# Nanobody substitutions against a Gemmatimonadota chromo domain-containing protein

Target, a chromo domain-containing protein from Gemmatimonadota: MKDATLGGYIREHERPPAFEGRDGDSYTVEIITELSDEGTWCAYLFFLRWEGDEPIGHVESEYLVEAATEAAVRAEVGKLTLHEVRRVLDGLVSG

Starting nanobody, numbered sequentially along the chain: QVQLVESGGGLVQPGRSLRLSCAASGYTGSFPLMAWYRQAPGKQRELVASITKGGITYYADSVKGRFTISRDNGKNTVYLQMNSLKPEDTAVYYCNVNIGDYWGQGTQVTVSS

All structures and effects on binding described here were computed, not measured.

Variant 1. P32V/K53V/Y58K was made on the starting design, the first template. Binder Pro32 in CDR1 had rested on target Phe46 and His58. In CDR2, Lys53 had packed against target Ile32, formed a salt bridge with Glu34 and hydrogen-bonded to Tyr44, while Tyr58 had hydrogen-bonded to target Thr28 and covered Leu48 and Trp50. The variant ranked far lower and could not be placed reliably. Altering three contact sites at once may have removed too much support.

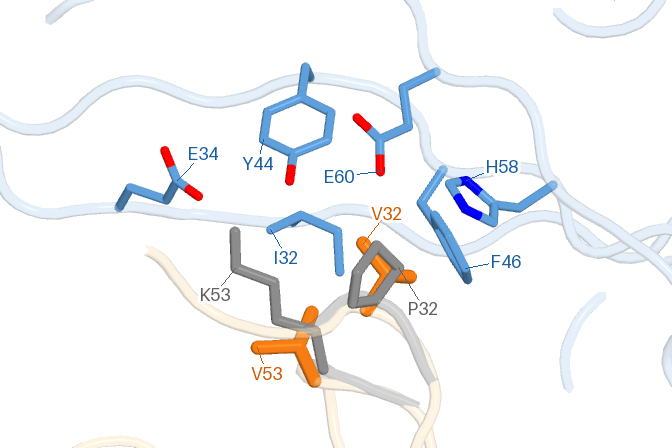
P32V and K53V overlaid on the template's pose near target Ile32, Glu34, Tyr44 and Phe46, with old side chains gray, new ones orange and target residues blue. Throughout, dashed lines are the polar contacts of just the one model drawn; the description keeps to bonds found in a majority of the models.

Variant 2. L33I/T52Y/Y58F changed CDR1 Leu33, which lay against target Leu48 and Pro55, and CDR2 Thr52, which touched target Phe46 and hydrogen-bonded to Glu30. It also removed the Tyr58 hydroxyl. The modelled interface deteriorated sharply, leaving no dependable pose. A tyrosine ring may have been too large for the threonine site, although no substitution was isolated.

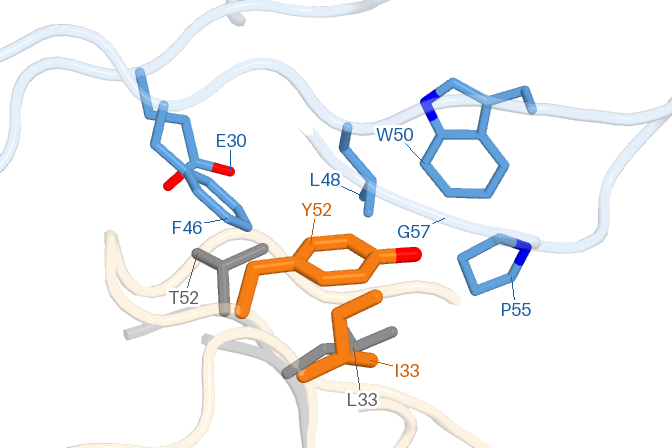
T52Y and L33I near target Glu30, Phe46, Leu48 and Pro55.

Variant 3. L33V/G55T/I56N shortened Leu33 and altered two CDR2 residues: Gly55, which grazed target Glu30, and Ile56, which packed against target Pro16 and Glu30. Binding was predicted to be greatly impaired, and the placement was uncertain. Valine and asparagine offer less nonpolar surface than the residues they replaced, which may have weakened both packing sites.

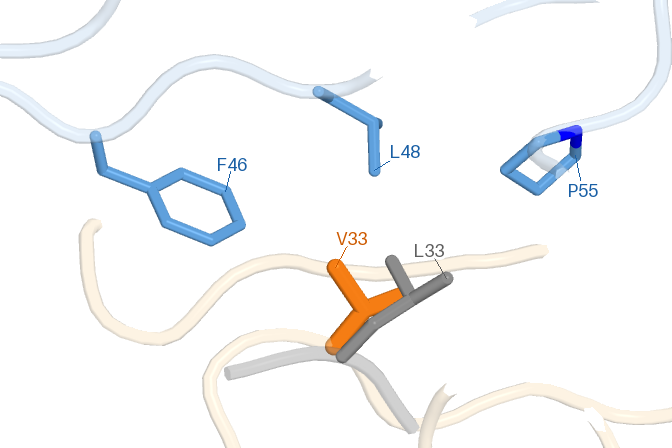
L33V overlaid on the template's pose near target Phe46, Leu48 and Pro55.

Variant 4. G55D/I56R/Y58R put three charges into CDR2, where the template met target Pro16, Thr28, Glu30, Leu48 and Trp50. It ranked much lower, with no credible binding mode. Arginine might seem suited to an acidic target, but it may have replaced the nonpolar packing poorly, and Asp55 may have been repelled by target Glu30.

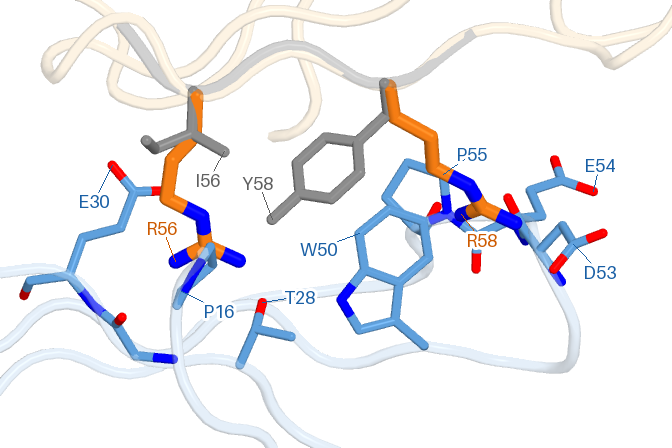
I56R and Y58R overlaid on the template's pose near target Pro16, Glu30, Trp50 and Asp53.

Variant 5. P32Q/N98S/I99N replaced the proline on target Phe46 and His58, along with two CDR3 residues. Asn98 had made no lasting contact, and Ile99 had only brushed target His58. The modelled interface deteriorated severely, and its geometry was unresolved. A polar amide at position 32 was plausibly a poor partner for the Phe46 ring, though the CDR3 changes could also have contributed.

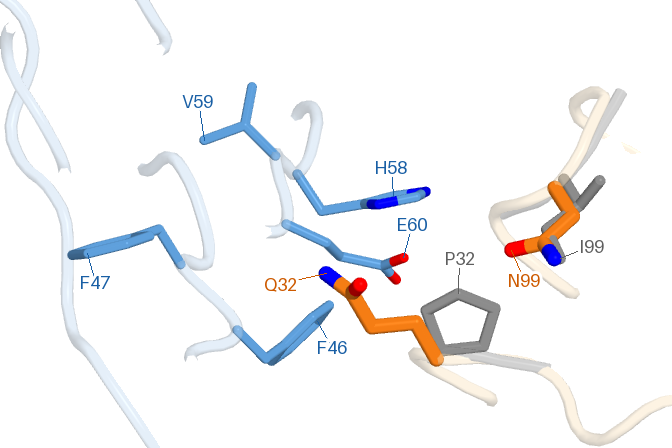
P32Q and I99N overlaid on the template's pose near target Phe46 and His58.

Variant 6. P32V/L33H/Y58R changed the three binder residues that covered target Phe46, Leu48, Pro55 and Trp50. This combination was predicted to impair binding heavily and gave no trustworthy complex. Histidine is more polar and rigid than leucine and may have fitted poorly against target Leu48 and Pro55.

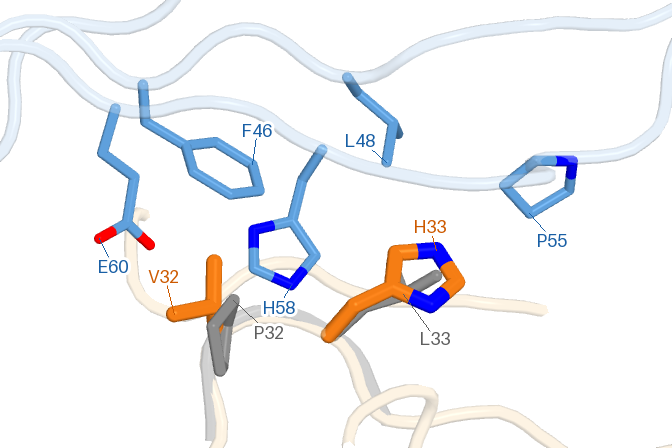
P32V and L33H overlaid on the template's pose near target Phe46, Leu48 and Pro55.

Variant 7. G54L/I56L/Y58K was confined to CDR2. Gly54 had lightly touched target Glu30 and Ile32, Ile56 had lain on Pro16 and Glu30, and Tyr58 had contacted Thr28, Leu48 and Trp50. The variant fell far below the template and had no reliable orientation. Glycine permits tight turns and close approaches, either of which leucine at position 54 might have prevented.

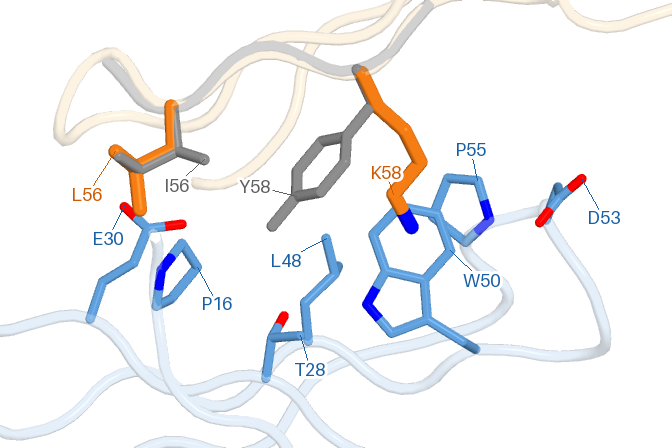
Y58K and I56L overlaid on the template's pose near target Pro16, Thr28, Trp50 and Asp53.

Variant 8. P32V/I56L/Y58K replaced the binder residues on target Phe46 and His58, on Pro16 and Glu30, and on Thr28, Leu48 and Trp50, respectively. It ranked higher and became the template. In a shifted pose, Val32 packed against target Glu30, Ile32 and Phe46, and Leu56 against Pro16 and Thr28. Lys58 lay on target Trp50 and formed a salt bridge with Asp53, a pairing that suits lysine's hydrocarbon stem and charged tip. The Gly54 backbone gained a hydrogen bond to target Glu30. These gains apparently outweighed the loss of the bond from framework Tyr37 to target Glu54 and of packing by Thr52 on Phe46 and Lys53 on Ile32. Each substitution had already appeared in a much poorer variant, so the benefit seemed to depend on the combination.

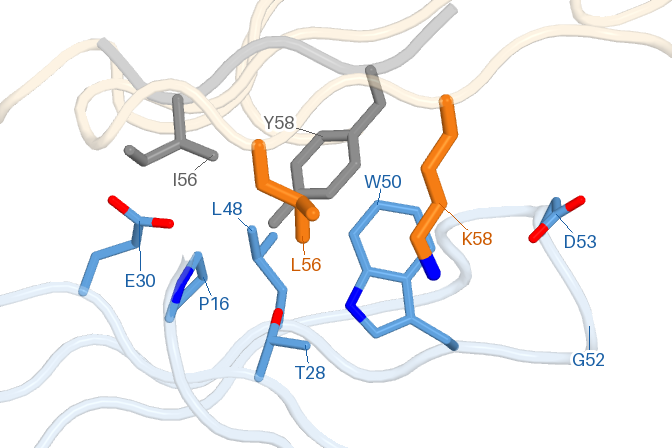
Y58K and I56L near target Pro16, Thr28, Trp50 and Asp53.

Variant 9. S30D altered a CDR1 serine in marginal contact with target Ile32, Thr33, Glu34 and Tyr44. The modelled interface deteriorated greatly, and the nanobody could not be positioned with confidence. In this template, the loop may have been unable to accommodate a carboxylate near target Glu34.

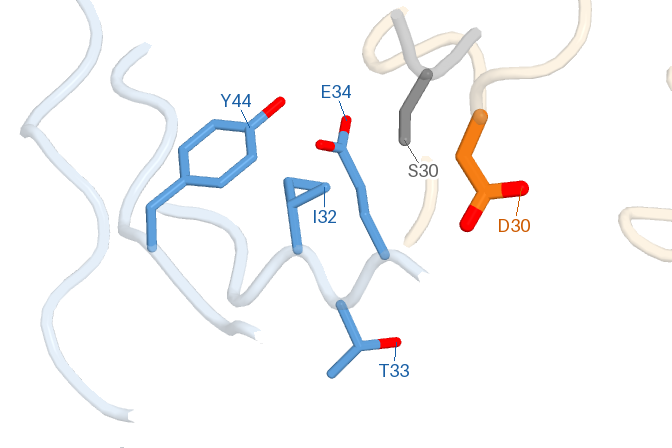
S30D overlaid on the template's pose near target Ile32, Thr33, Glu34 and Tyr44.

Variant 10. V32Y/G54N/N98K enlarged the valine on target Glu30, Ile32 and Phe46. It also changed Gly54 and Asn98, whose backbones now hydrogen-bonded to target Glu30 and His58, respectively. The variant ranked far lower, without a convincing pose. Tyrosine may have overfilled the valine site, or the other substitutions may have disturbed the backbone bonds.

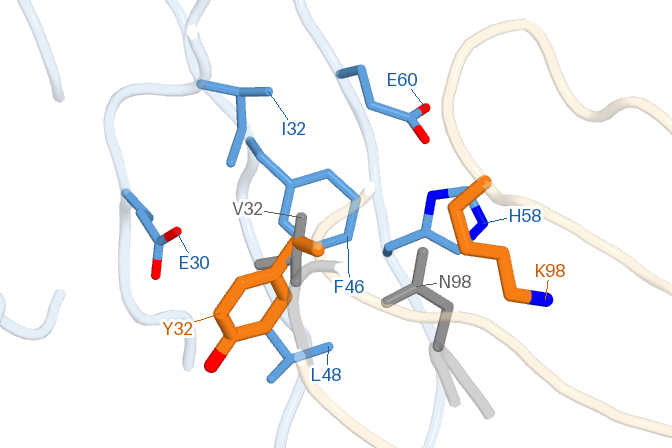
V32Y and N98K near target Glu30, Ile32, Phe46 and His58.

Variant 11. G29N added a side chain to a CDR1 glycine that just reached target Glu34. It was predicted to impair binding severely, and no dependable arrangement emerged. So slight a contact did not explain the result; this template's loop may have relied on glycine's flexibility.

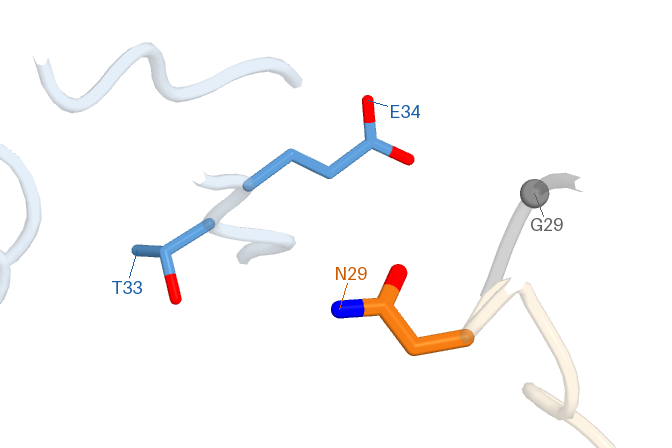
G29N overlaid on the template's pose near target Thr33 and Glu34.

Variant 12. G29F/V32I/G54R enlarged Gly29 beside target Glu34, Val32 on target Glu30, Ile32 and Phe46, and Gly54 at its backbone bond to Glu30. The ranking dropped steeply and the pose became uncertain. With two glycines replaced by bulky residues, loop strain was plausible, and the extra carbon at position 32 could not be judged separately.

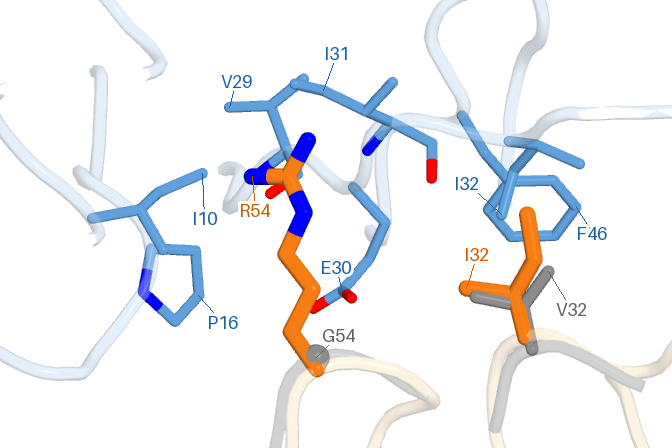
V32I and G54R overlaid on the template's pose near target Pro16, Glu30, Ile32 and Phe46.

Variant 13. V32L/L56Q/Y59H lengthened Val32, replaced the leucine on target Pro16 and Thr28, and changed CDR2 Tyr59, which skimmed target Asp53. The modelled interface deteriorated markedly, with no secure placement. Leucine may have been the wrong shape at position 32, and glutamine too polar for target Pro16.

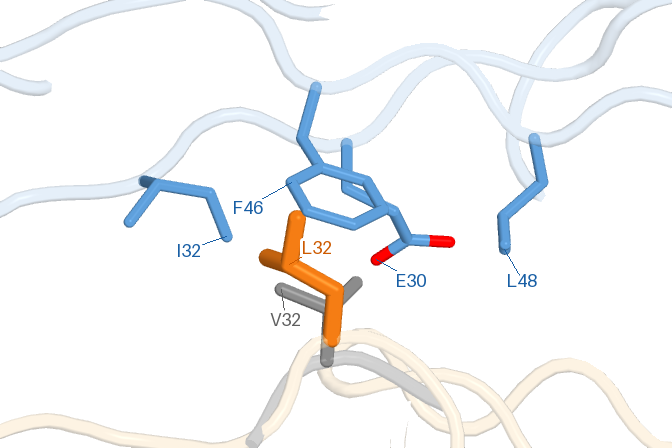
V32L overlaid on the template's pose near target Glu30, Ile32 and Phe46.

Variant 14. V32Q changed only the valine packed against target Glu30, Ile32 and Phe46. It ranked far lower and yielded no reliable complex. This isolated the importance of position 32, and suggested that a longer, polar side chain could not replace compact hydrophobic packing on target Ile32 and Phe46.

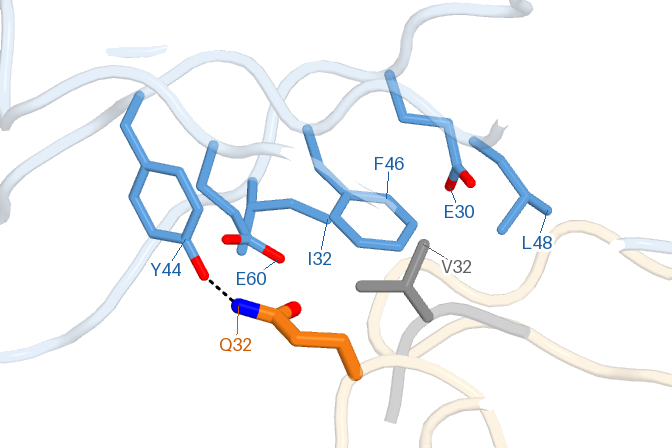
V32Q near target Glu30, Ile32, Tyr44 and Phe46.

Variant 15. V32W/G54R/I99F enlarged Val32, Gly54 at target Glu30, and CDR3 Ile99, which in this template packed along target Pro55, Ile56 and Gly57. A large loss of binding was predicted, and the orientation was left in doubt. Crowding was a likely cause, though it could not be assigned to one site.

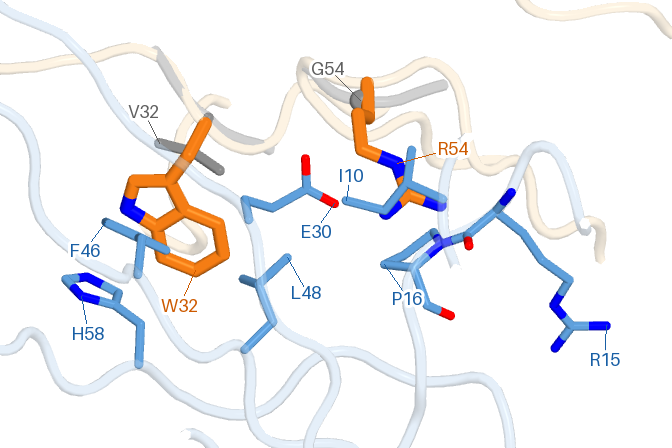
V32W and G54R overlaid on the template's pose near target Pro16, Glu30 and Phe46.

Variant 16. N98A trimmed the CDR3 residue whose backbone hydrogen-bonded to target His58. The modelled interface deteriorated drastically, leaving no credible pose. Alanine can make the same backbone bond, so the contact alone did not account for this. The asparagine side chain may have helped hold CDR3 in shape.

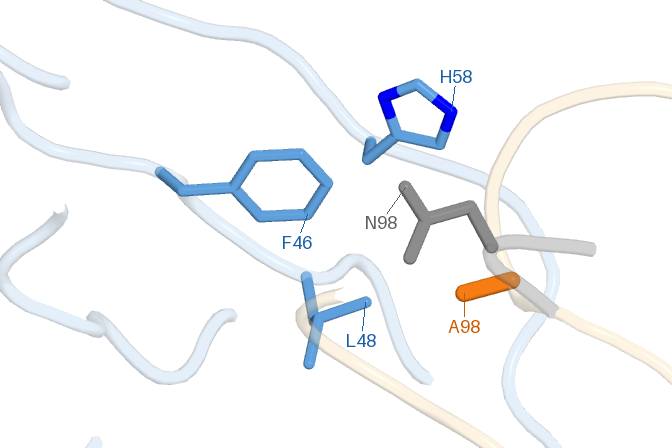
N98A overlaid on the template's pose near target Phe46, Leu48 and His58.

Variant 17. F31I replaced a CDR1 phenylalanine that had no persistent contact with the target. The modelled interface improved greatly, and this variant became the template. Ile31 also stayed clear of the target, but neighboring Ser30 gained a backbone hydrogen bond to target Glu34. The effect was probably indirect, with the smaller, branched side chain letting CDR1 settle against the target strand.

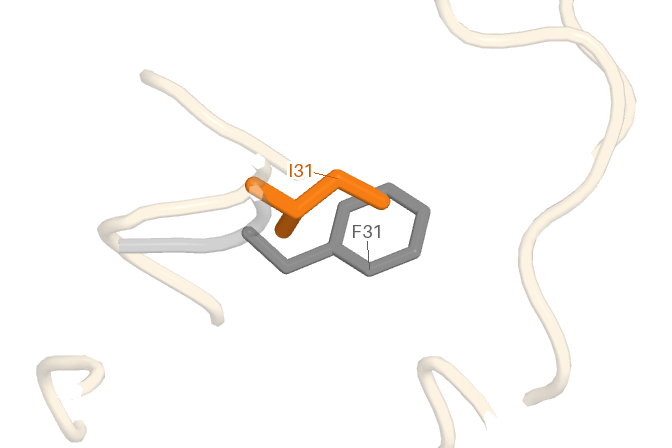
F31I, with no target residue close enough to be drawn.

Variant 18. G29N/S30D/K53V changed Gly29, which grazed target Glu34, and Ser30, which hydrogen-bonded to Glu34 through both backbone and side chain. Lys53 by now made only glancing contact with target Glu30, Ile32 and Thr33. The variant was predicted to improve binding and was carried forward. Asp30 packed against target Ile32 and Glu34 and hydrogen-bonded to Tyr44, despite lying close to the like charge of Glu34. Asn29 made no lasting contact, Val53 only brushed target Glu30 and Ile32, and Thr52 lost its packing on target Leu48. G29N and S30D had each ranked far lower alone on the Phe31 template. Ile31, Val53 or their own pairing may have allowed a loop shape that accommodated them.

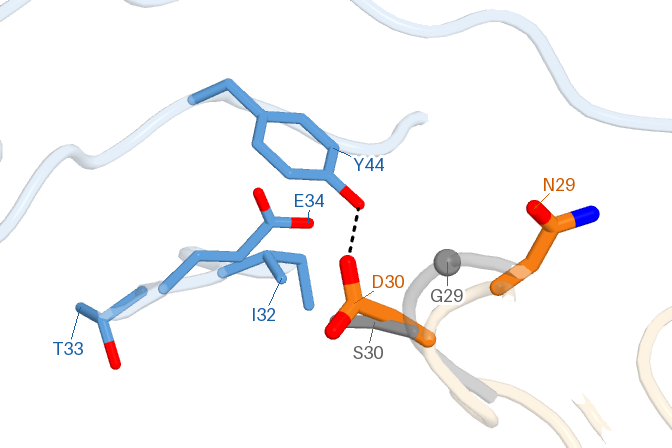
S30D and G29N near target Ile32, Thr33, Glu34 and Tyr44.

Variant 18 was the best design overall. It carried G29N/S30D/F31I/P32V/K53V/I56L/Y58K, ranked far higher than the start and had a confidently predicted interface.

Final sequence: QVQLVESGGGLVQPGRSLRLSCAASGYTNDIVLMAWYRQAPGKQRELVASITVGGLTKYADSVKGRFTISRDNGKNTVYLQMNSLKPEDTAVYYCNVNIGDYWGQGTQVTVSS

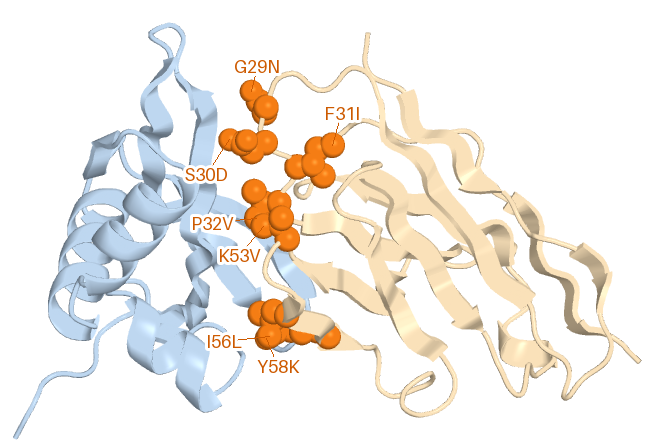
The final complex, with the target pale blue, the binder pale orange and side chains that differ from the start as orange spheres.

Against this target, the predictions favored modest aliphatic side chains on the exposed strands. Binder Val32 covered target Ile32 and Phe46, Leu33 covered Leu48 and Pro55, and Leu56 met Pro16 and Thr28. Framework Leu47 lay on target Glu54 and Pro55, and Ile99 ran along Pro55 to Gly57. The favored polar contacts were specific: Thr52 and the Gly54 backbone to target Glu30, the Asn98 backbone to His58, Asp30 to Tyr44, and Lys58 across Trp50 to Asp53. Behind the interface, isoleucine was strongly preferred to phenylalanine at binder position 31.

The predictions argued most directly against glutamine at binder position 32 and alanine at 98. Larger residues at 32, any replacement of Leu33 or Gly54, and polar residues at 56 also fared badly, but only in combinations. Charge alone was a poor guide, since variants adding arginine ranked far lower while the final design tolerated Asp30 near target Glu34 and framework Asp61 near target Asp53. Asn29, Asp30, Val53 and Lys58 were favored only in particular company, so the predictions support keeping the final CDR1 and CDR2 residues together.